The target is a phosphatidylethanolamine-binding family protein from Mycobacterium.

Target sequence: MPPPLRWENVPPGTESLALVVDDPDAPAGLYVHWVVTGIPPSTTGIGDGPLPQGASVSLNSAGKAEYFGPCPPAGTGVHHYRFQLYALNQPLTLASSTPAREATETIAKAATAEARIVGLFGG

Starting nanobody, numbered sequentially along the chain: QVQLQESGGGLVQPGGSLRLSCAASGFTFSDTGMRWYRQAPGEEREFVAFIHLDGIYTNYADSVKGRFTISRDNGKNTLYLQMNSLKPEDTAVYFCVANNFLTGDSWGQGTQVTVSS

Co-folded model of the target and the binder:
Amino acid sequence: MPPPLRWENVPPGTESLALVVDDPDAPAGLYVHWVVTGIPPSTTGIGDGPLPQGASVSLNSAGKAEYFGPCPPAGTGVHHYRFQLYALNQPLTLASSTPAREATETIAKAATAEARIVGLFGG
Amino acid sequence: QVQLQESGGGLVQPGGSLRLSCAASGFTFSDTGMRWYRQAPGEEREFVAFIHLDGIYTNYADSVKGRFTISRDNGKNTLYLQMNSLKPEDTAVYFCVANNFLTGDSWGQGTQVTVSS
């Protein structure tokens, strides 16, 4: 279950939000834990219950359209678990079959605002 | 406290160039996508450009594409806007903007760009 996220003050003109949760410290390189698109711009939080109406989850790095929680392998050190929120001035809802790399690149190319919060796990 | 300080504005003739800088402090600059906005007298503020936190992806308003280039130096906590082929309609106060979604938009005080013959 993803941790609750809250935000305010989505930039004016935003048509949709996207959320990407990843771990750049995974043994095989960047690991994408969750990709959500189609979040309505009126939304002020995620993770306390069902996703907002219209939101879509694309594939994580395990090839599943779901949240994969932090479970860093023992002995791999501290992992930086990144929660990245994007504002887009256009609607963007990606199919649940969209691979993680394609989804994250599409979001990044369309974004007009972005912020990251980092959590530390493992050790 | 978030602080954003723009510089590099001035008076320039049409077709000229300027480079704006924005010095940032009070937040983790490398975790924040950055934007430029502008506001002409009597007008609403207008989006100009956006750059990703790692600098790889950018977006521009159609009115500036091909003439303006946004860039950043995360080692110096500085945002830049290179403005080429300036036109009178580019005359405005230019603001750098940071948004961390918890506190909303933080705006600099702005730097005046005037394009006039």

All structures and binding outcomes here are computed predictions, with no measurements behind them.

Q: Can I order D31E/Y57M without expecting to lose binding?

A: No, predicted binding drops. In the parent sequence, binder D31 in CDR1 lies against target R116, forming a salt bridge and a backbone-to-backbone hydrogen bond. Binder Y57 in CDR2 rests on the target helix at A108 and K109. The variant keeps the acid but lengthens it, and trades the ring for a flexible chain. It cannot be placed confidently on the target, and either mutation could be responsible.

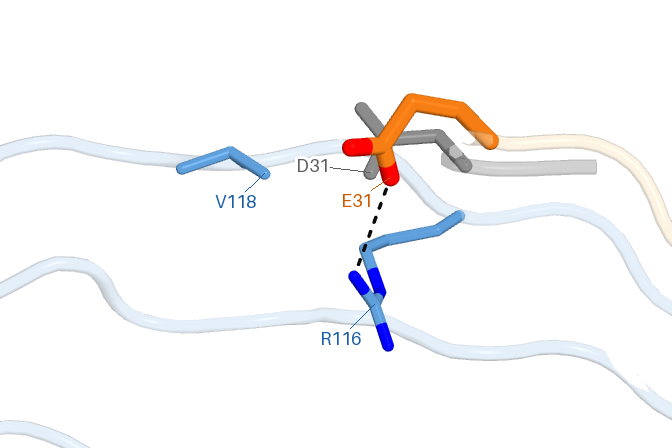
D31E near target R116 and V118, with the old side chain gray, the new one orange and target residues blue. Each close-up shows one of several predicted models, with close polar atoms joined by dashes; the discussion ignores those that don't recur across predictions.

Q: In what direction, if any, would Y57I/F101L move predicted binding?

A: Sharply downward. Binder F101 in CDR3 nestles among target P11, L85, A87 and A113 to A115, while its backbone hydrogen-bonds to that of E8. Both mutations replace broad aromatic rings with smaller aliphatic groups, which may cover their surfaces less well. No reliable complex emerges, and the two effects cannot be separated.

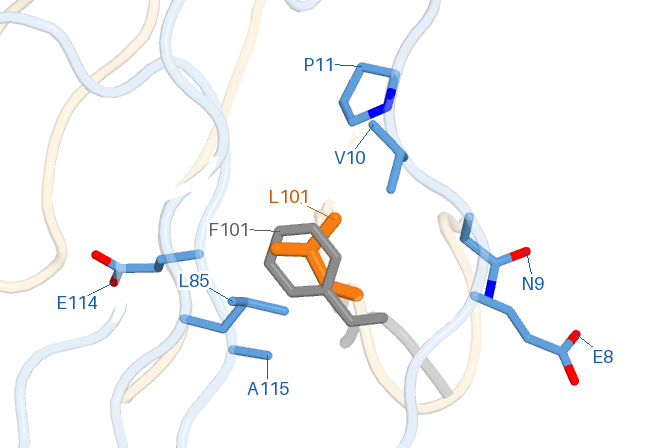
F101L among target E8 to P11, L85, E114 and A115.

Q: We are choosing designs to keep, so how should H52G bind compared with the parent sequence?

A: It should bind better, by prediction. Binder H52 in CDR2 contacts target Y86, A108 and E114, with a hydrogen bond to E114, whereas glycine only grazes E114. Lost contacts do not explain a gain, though removing the ring may relieve crowding or let the loop settle. H52G is carried forward.

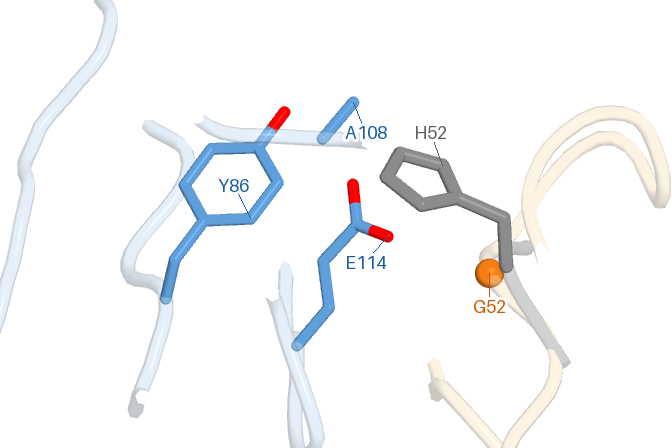
H52G beside target Y86, A108 and E114.

Q: Predict the consequence of D54E/T103R for target engagement.

A: Engagement is predicted to strengthen. Binder D54 in CDR2 hardly reaches target R116, but glutamate, one carbon longer, forms a salt bridge with it. Binder position 103 in CDR3 only brushes target N9 as either residue. The salt bridge is the plausible cause, although this trial does not isolate it. Both mutations join the parent sequence.

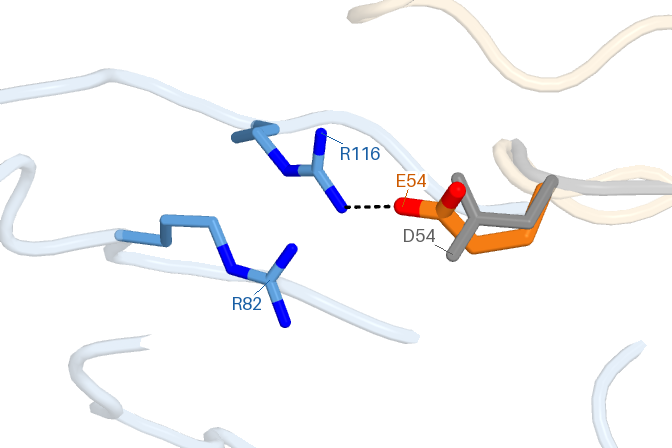
D54E near target R82 and R116.

Q: Is L53Q expected to keep, gain or lose binding?

A: It is expected to lose binding. Binder L53 in CDR2 lies against target E114 and R116, and its backbone hydrogen-bonds to E114. Glutamine keeps that bond and adds others to target Q84, E114 and R116. However, R116 loses its backbone bond to binder D31 and its salt bridge to binder E54. The new bonds seem not to repay the disturbance to their neighbors.

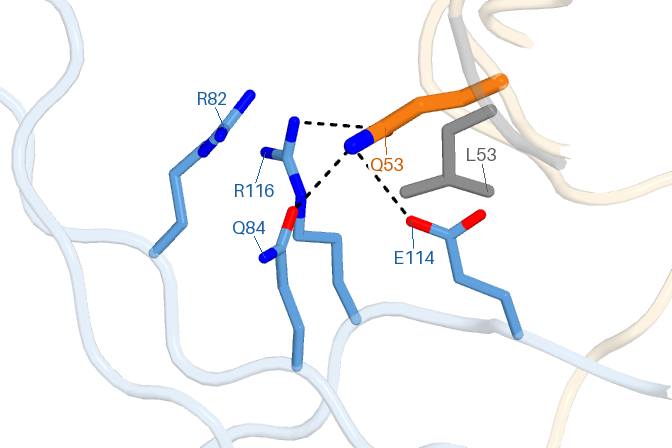
L53Q with target R82, Q84, E114 and R116.

Q: Can I order G33S/G52S and expect binding to hold?

A: No, predicted binding falls steeply, and no dependable binding geometry is found. In the parent sequence, binder G33 in CDR1 pairs backbone to backbone with the target strand at E114, which binder G52 touches lightly. So close an approach may leave little room for a side chain, but the pair does not reveal which serine is costly.

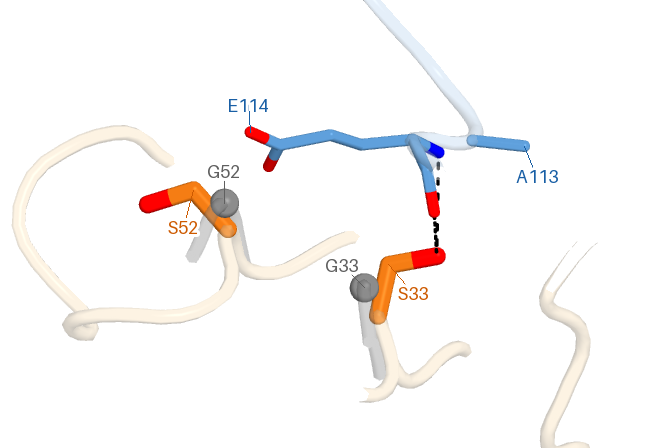
G33S and G52S next to target A113 and E114.

Q: Which way, if at all, would F101Y shift modelled binding?

A: Far downward. Binder F101 now contacts target V10 as well as P11, L85, A87 and A113 to A115. Tyrosine adds only a hydroxyl, yet the model can no longer position the binder with confidence. This largely nonpolar pocket probably lacks the space or a hydrogen-bond partner for it.

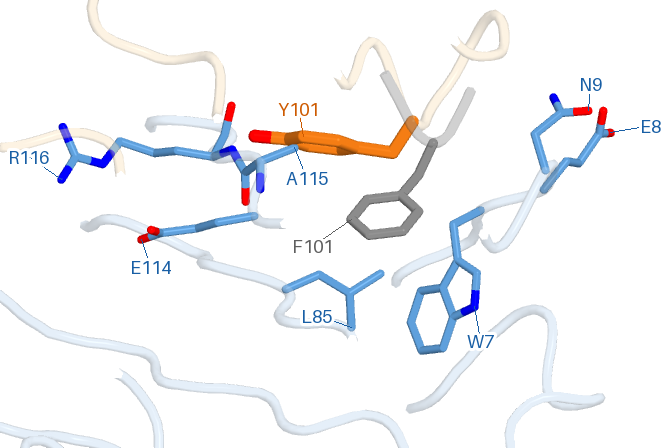
F101Y laid onto the earlier design's pose, near target W7 to N9, L85 and E114 to R116.

Q: Should F50Q/R103Q bind better or worse than the parent sequence?

A: Much worse, according to the prediction, which offers no trustworthy arrangement of the complex. Binder F50 in CDR2 covers target A111 to E114, while binder R103 merely skims target N9. Replacing the ring with a polar amide is the likelier cause, though both mutations arrive together.

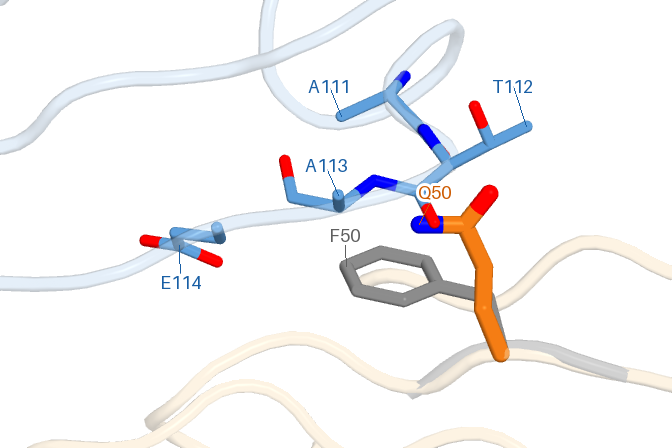
F50Q laid onto the earlier design's pose, beside target A111 to E114.

Q: Predict what F50H does to target engagement.

A: Predicted engagement is much weaker. Like phenylalanine, the binder's histidine lies over target A111 to E114, and it even adds a hydrogen bond to the A111 backbone. The contacts alone therefore do not explain the loss. Burying a smaller, more polar ring may cost more than that bond returns.

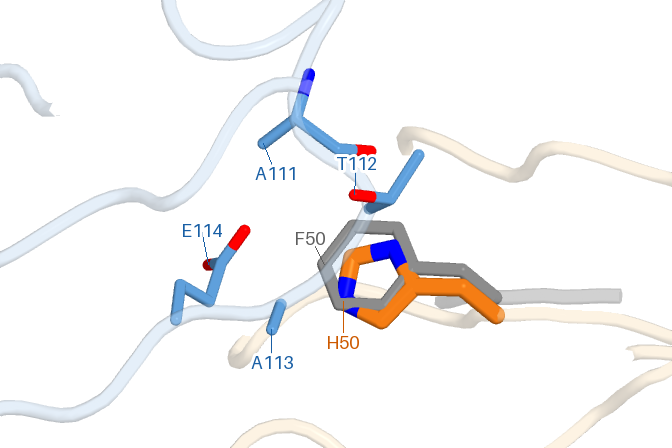
F50H against target A111 to E114.

Q: Would G52S/R103N be expected to keep, gain or lose binding?

A: It is expected to keep about the same binding. Binder S52 and N103 remain in glancing contact with target E114 and N9, respectively. Elsewhere, binder F47 picks up target T112 and binder N99 picks up P11, without a net benefit. Since serine is tolerated at 52 here, suspicion for the earlier double-serine loss falls on G33S. The parent sequence stays unchanged.

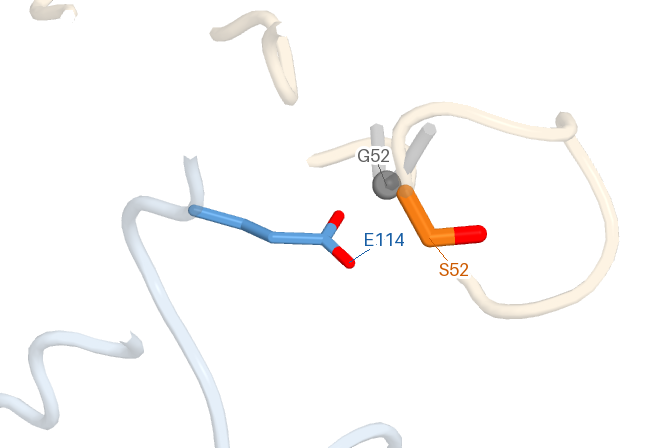
G52S beside target E114.

Q: Can I order Y57F/N100L without a predicted loss of binding?

A: No, modelled binding declines. Binder F57 retains tyrosine's contacts with target A108 and K109 and adds E105. In CDR3, binder N100 just touches target N9, while leucine finds no lasting partner. The contacts give no clear explanation; either the missing hydroxyl or the altered CDR3 loop could matter.

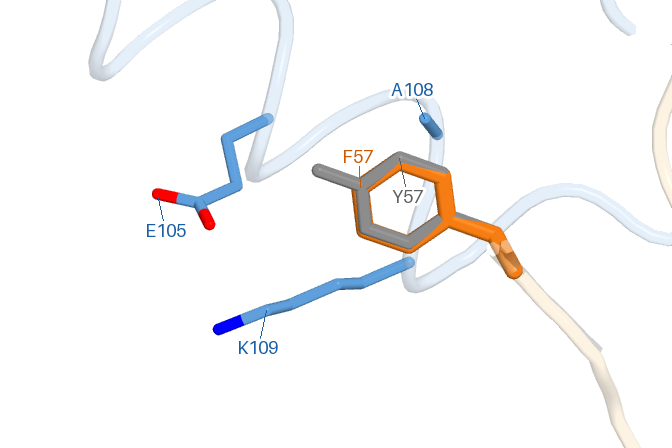
Y57F against target E105, A108 and K109.

Q: In what direction, if any, does the model move binding for D31F/L102V?

A: Upward. Binder F31 gives up the salt bridge to target R116 but keeps the backbone bond and lies across both R116 and V118. In CDR3, binder L102 leans on target W7, whereas V102 instead makes a backbone hydrogen bond to N9. Binder N99 also gains contact with target P11. Wider nonpolar coverage and a better-seated CDR3 could each contribute, and both mutations are carried forward.

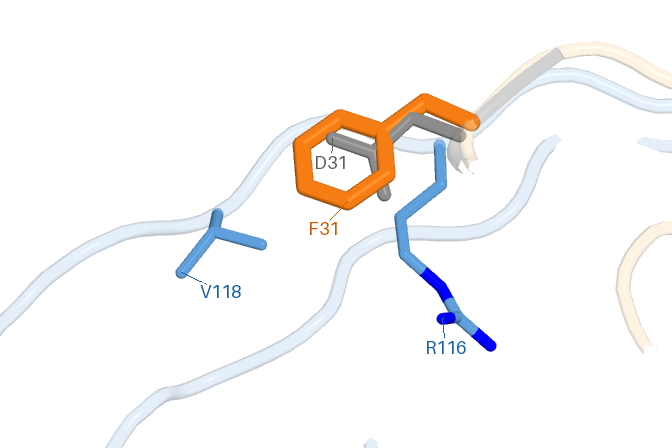
D31F beside target R116 and V118.

Q: In choosing designs to keep, how should we expect F31V/Y57T to compare with the parent sequence?

A: It is predicted to bind far worse. Binder V31 holds on to target R116 but misses V118, and binder T57 retains target A108 but loses K109. Both short, branched side chains seem to lack the reach of the rings. Binder R35 in CDR1 gains packing and a hydrogen bond at target T112, apparently too little to compensate.

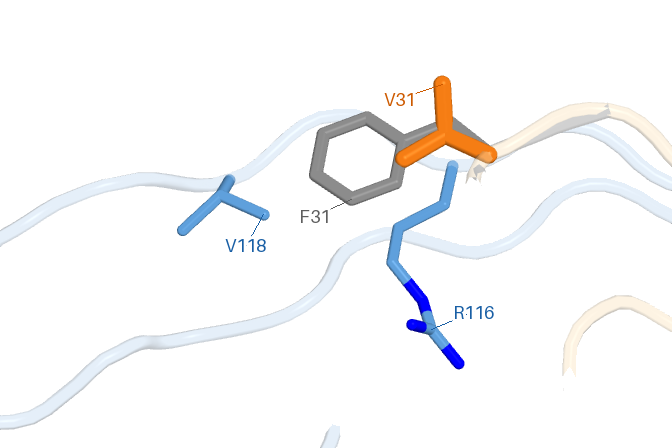
F31V near target R116 and V118.

Q: Predict the effect of F31L/Y57K on target engagement.

A: Engagement is predicted to weaken greatly, and the binder's placement becomes uncertain. The variant removes the rings covering target R116/V118 and A108/K109. Binder K57 would also bring a positive charge near target K109, which could be repulsive, but neither mutation is tested alone.

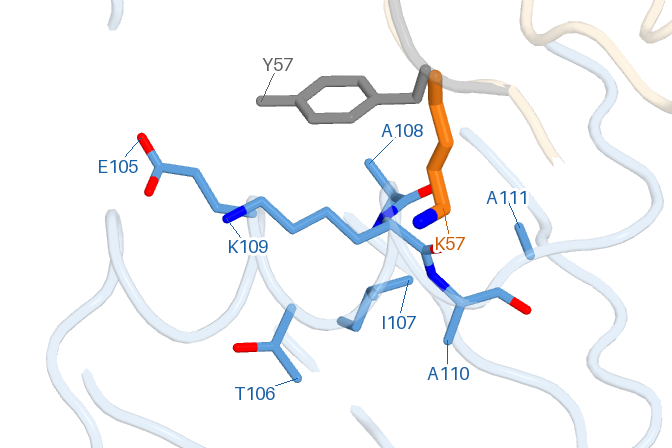
Y57K laid onto the earlier design's pose, beside target E105 to A111.

Q: Do the predictions have N59I keeping, gaining or losing binding?

A: Losing it, by a wide margin. Binder N59 in CDR2 hydrogen-bonds to the target backbone at K109 and A111, where the helix ends. Isoleucine's side chain cannot make these bonds, and no convincing complex is modelled. The exposed backbone probably needs a polar partner.

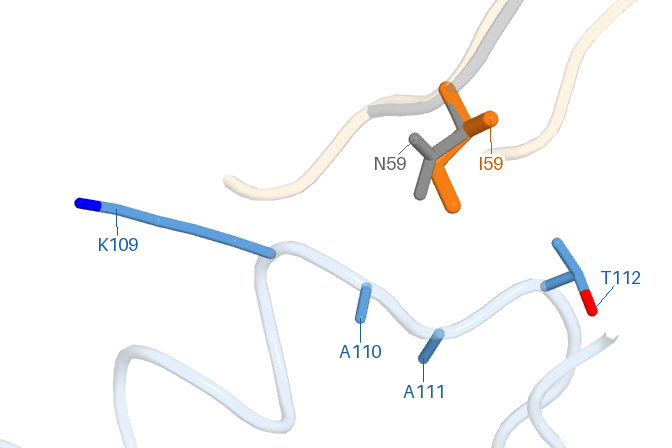
N59I laid onto the earlier design's pose, near target K109 to T112.

Q: Can I order V102H and expect to retain binding?

A: No, computed binding drops. Binder H102 makes the same backbone hydrogen bond to target N9 as valine, so the contacts leave the result unexplained. The compact, branched valine may better support the shape of CDR3 next to binder F101.

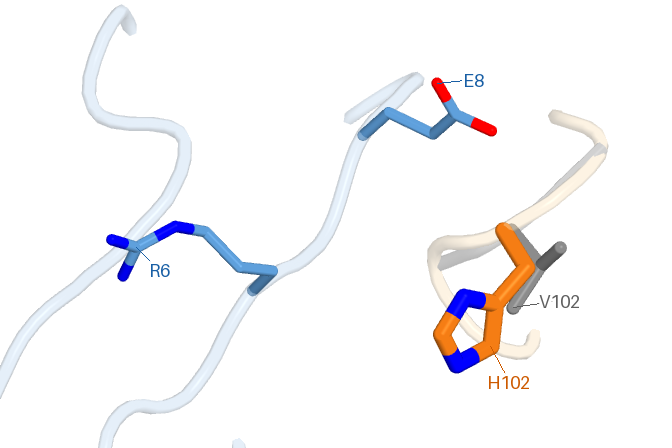
V102H near target R6 and E8.

Q: Where, if anywhere, would Y57S take predicted binding?

A: A long way down. Binder S57 still touches target A108 but no longer reaches K109. This single mutation shows the importance of tyrosine in the model, probably because its broad ring can lie along the helix and the nonpolar stem of that lysine.

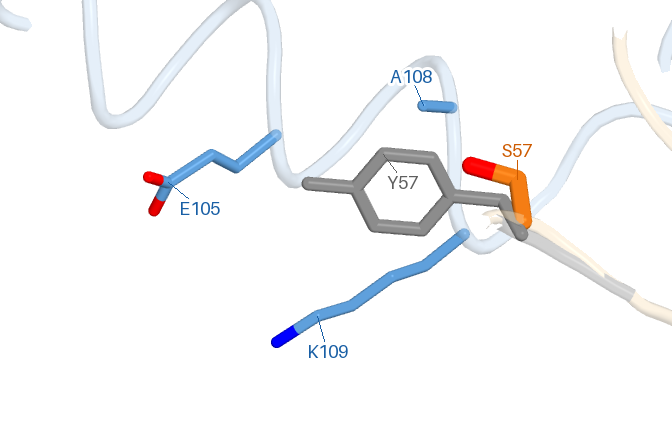
Y57S beside target E105, A108 and K109.

Q: How should Y57L/V102Q bind relative to the parent sequence?

A: Far worse, by prediction. Binder L57 also keeps target A108 and loses K109, while binder Q102 preserves the backbone bond to target N9. Binder F31 slips off target V118, and binder R35 gains packing and a hydrogen bond at target T112, suggesting a shifted fit. The loss agrees with a need for a ring at 57, though V102Q may contribute.

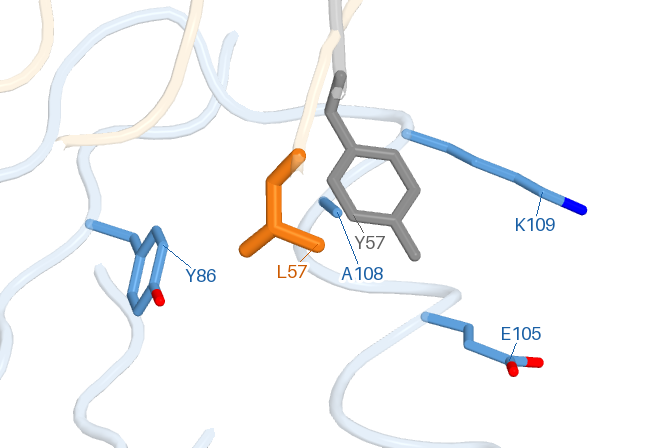
Y57L near target Y86, E105, A108 and K109.

Q: Predict the consequence of F101E for target engagement.

A: Predicted engagement is far weaker, with no credible docked structure. Glutamate would put a charge where binder F101 sits among target V10, P11, L85 and several alanines. Stripping water from a carboxylate is costly, and nearby target E8 and E114 may repel it.

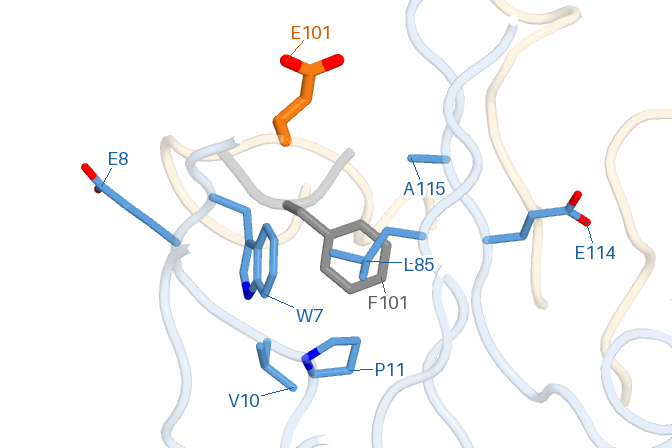
F101E laid onto the earlier design's pose, among target W7, E8, V10, P11, L85, E114 and A115.

The best design overall carries D31F/H52G/D54E/L102V/T103R. It has a confidently modelled interface and is predicted to bind far better than the starting nanobody.

Final sequence: QVQLQESGGGLVQPGGSLRLSCAASGFTFSFTGMRWYRQAPGEEREFVAFIGLEGIYTNYADSVKGRFTISRDNGKNTLYLQMNSLKPEDTAVYFCVANNFVRGDSWGQGTQVTVSS

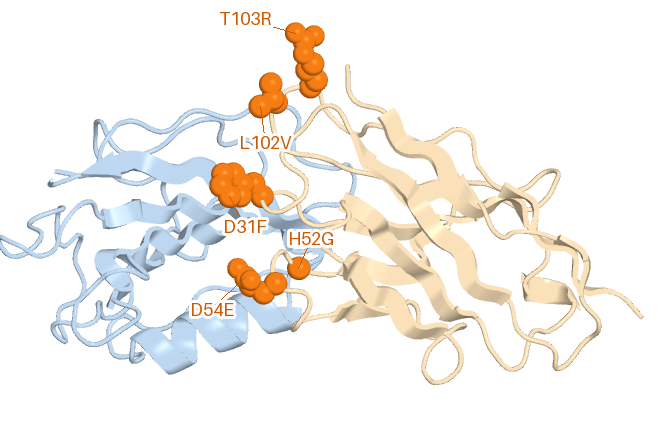
The final complex, with the target pale blue, the binder pale orange and side chains that differ from the start as orange spheres.

For this target, the predictions favor aromatic rings on a few largely nonpolar surfaces. Binder F101 fills the pocket around target V10, P11 and L85, binder F50 covers target A111 to E114, and binder Y57 rests on target A108 and K109. Avoid adding polarity at 50 or 101, or shrinking 57.

Along the target strand, the favored binder has G33 pairing with the E114 backbone, a small residue at 52 and nonpolar L53. Binder F31 spans target R116 and V118, and binder E54 is long enough to form a salt bridge with R116, although both arrived alongside other mutations.

At the edges, the predictions favor keeping binder N59 bonded to the target backbone at the helix end, with binder N99 and a compact V102 bonded to target N9. Binder position 103 appears less demanding. Avoid judging a mutation by added hydrogen bonds alone, since both L53Q and F50H add them and are predicted to bind less well.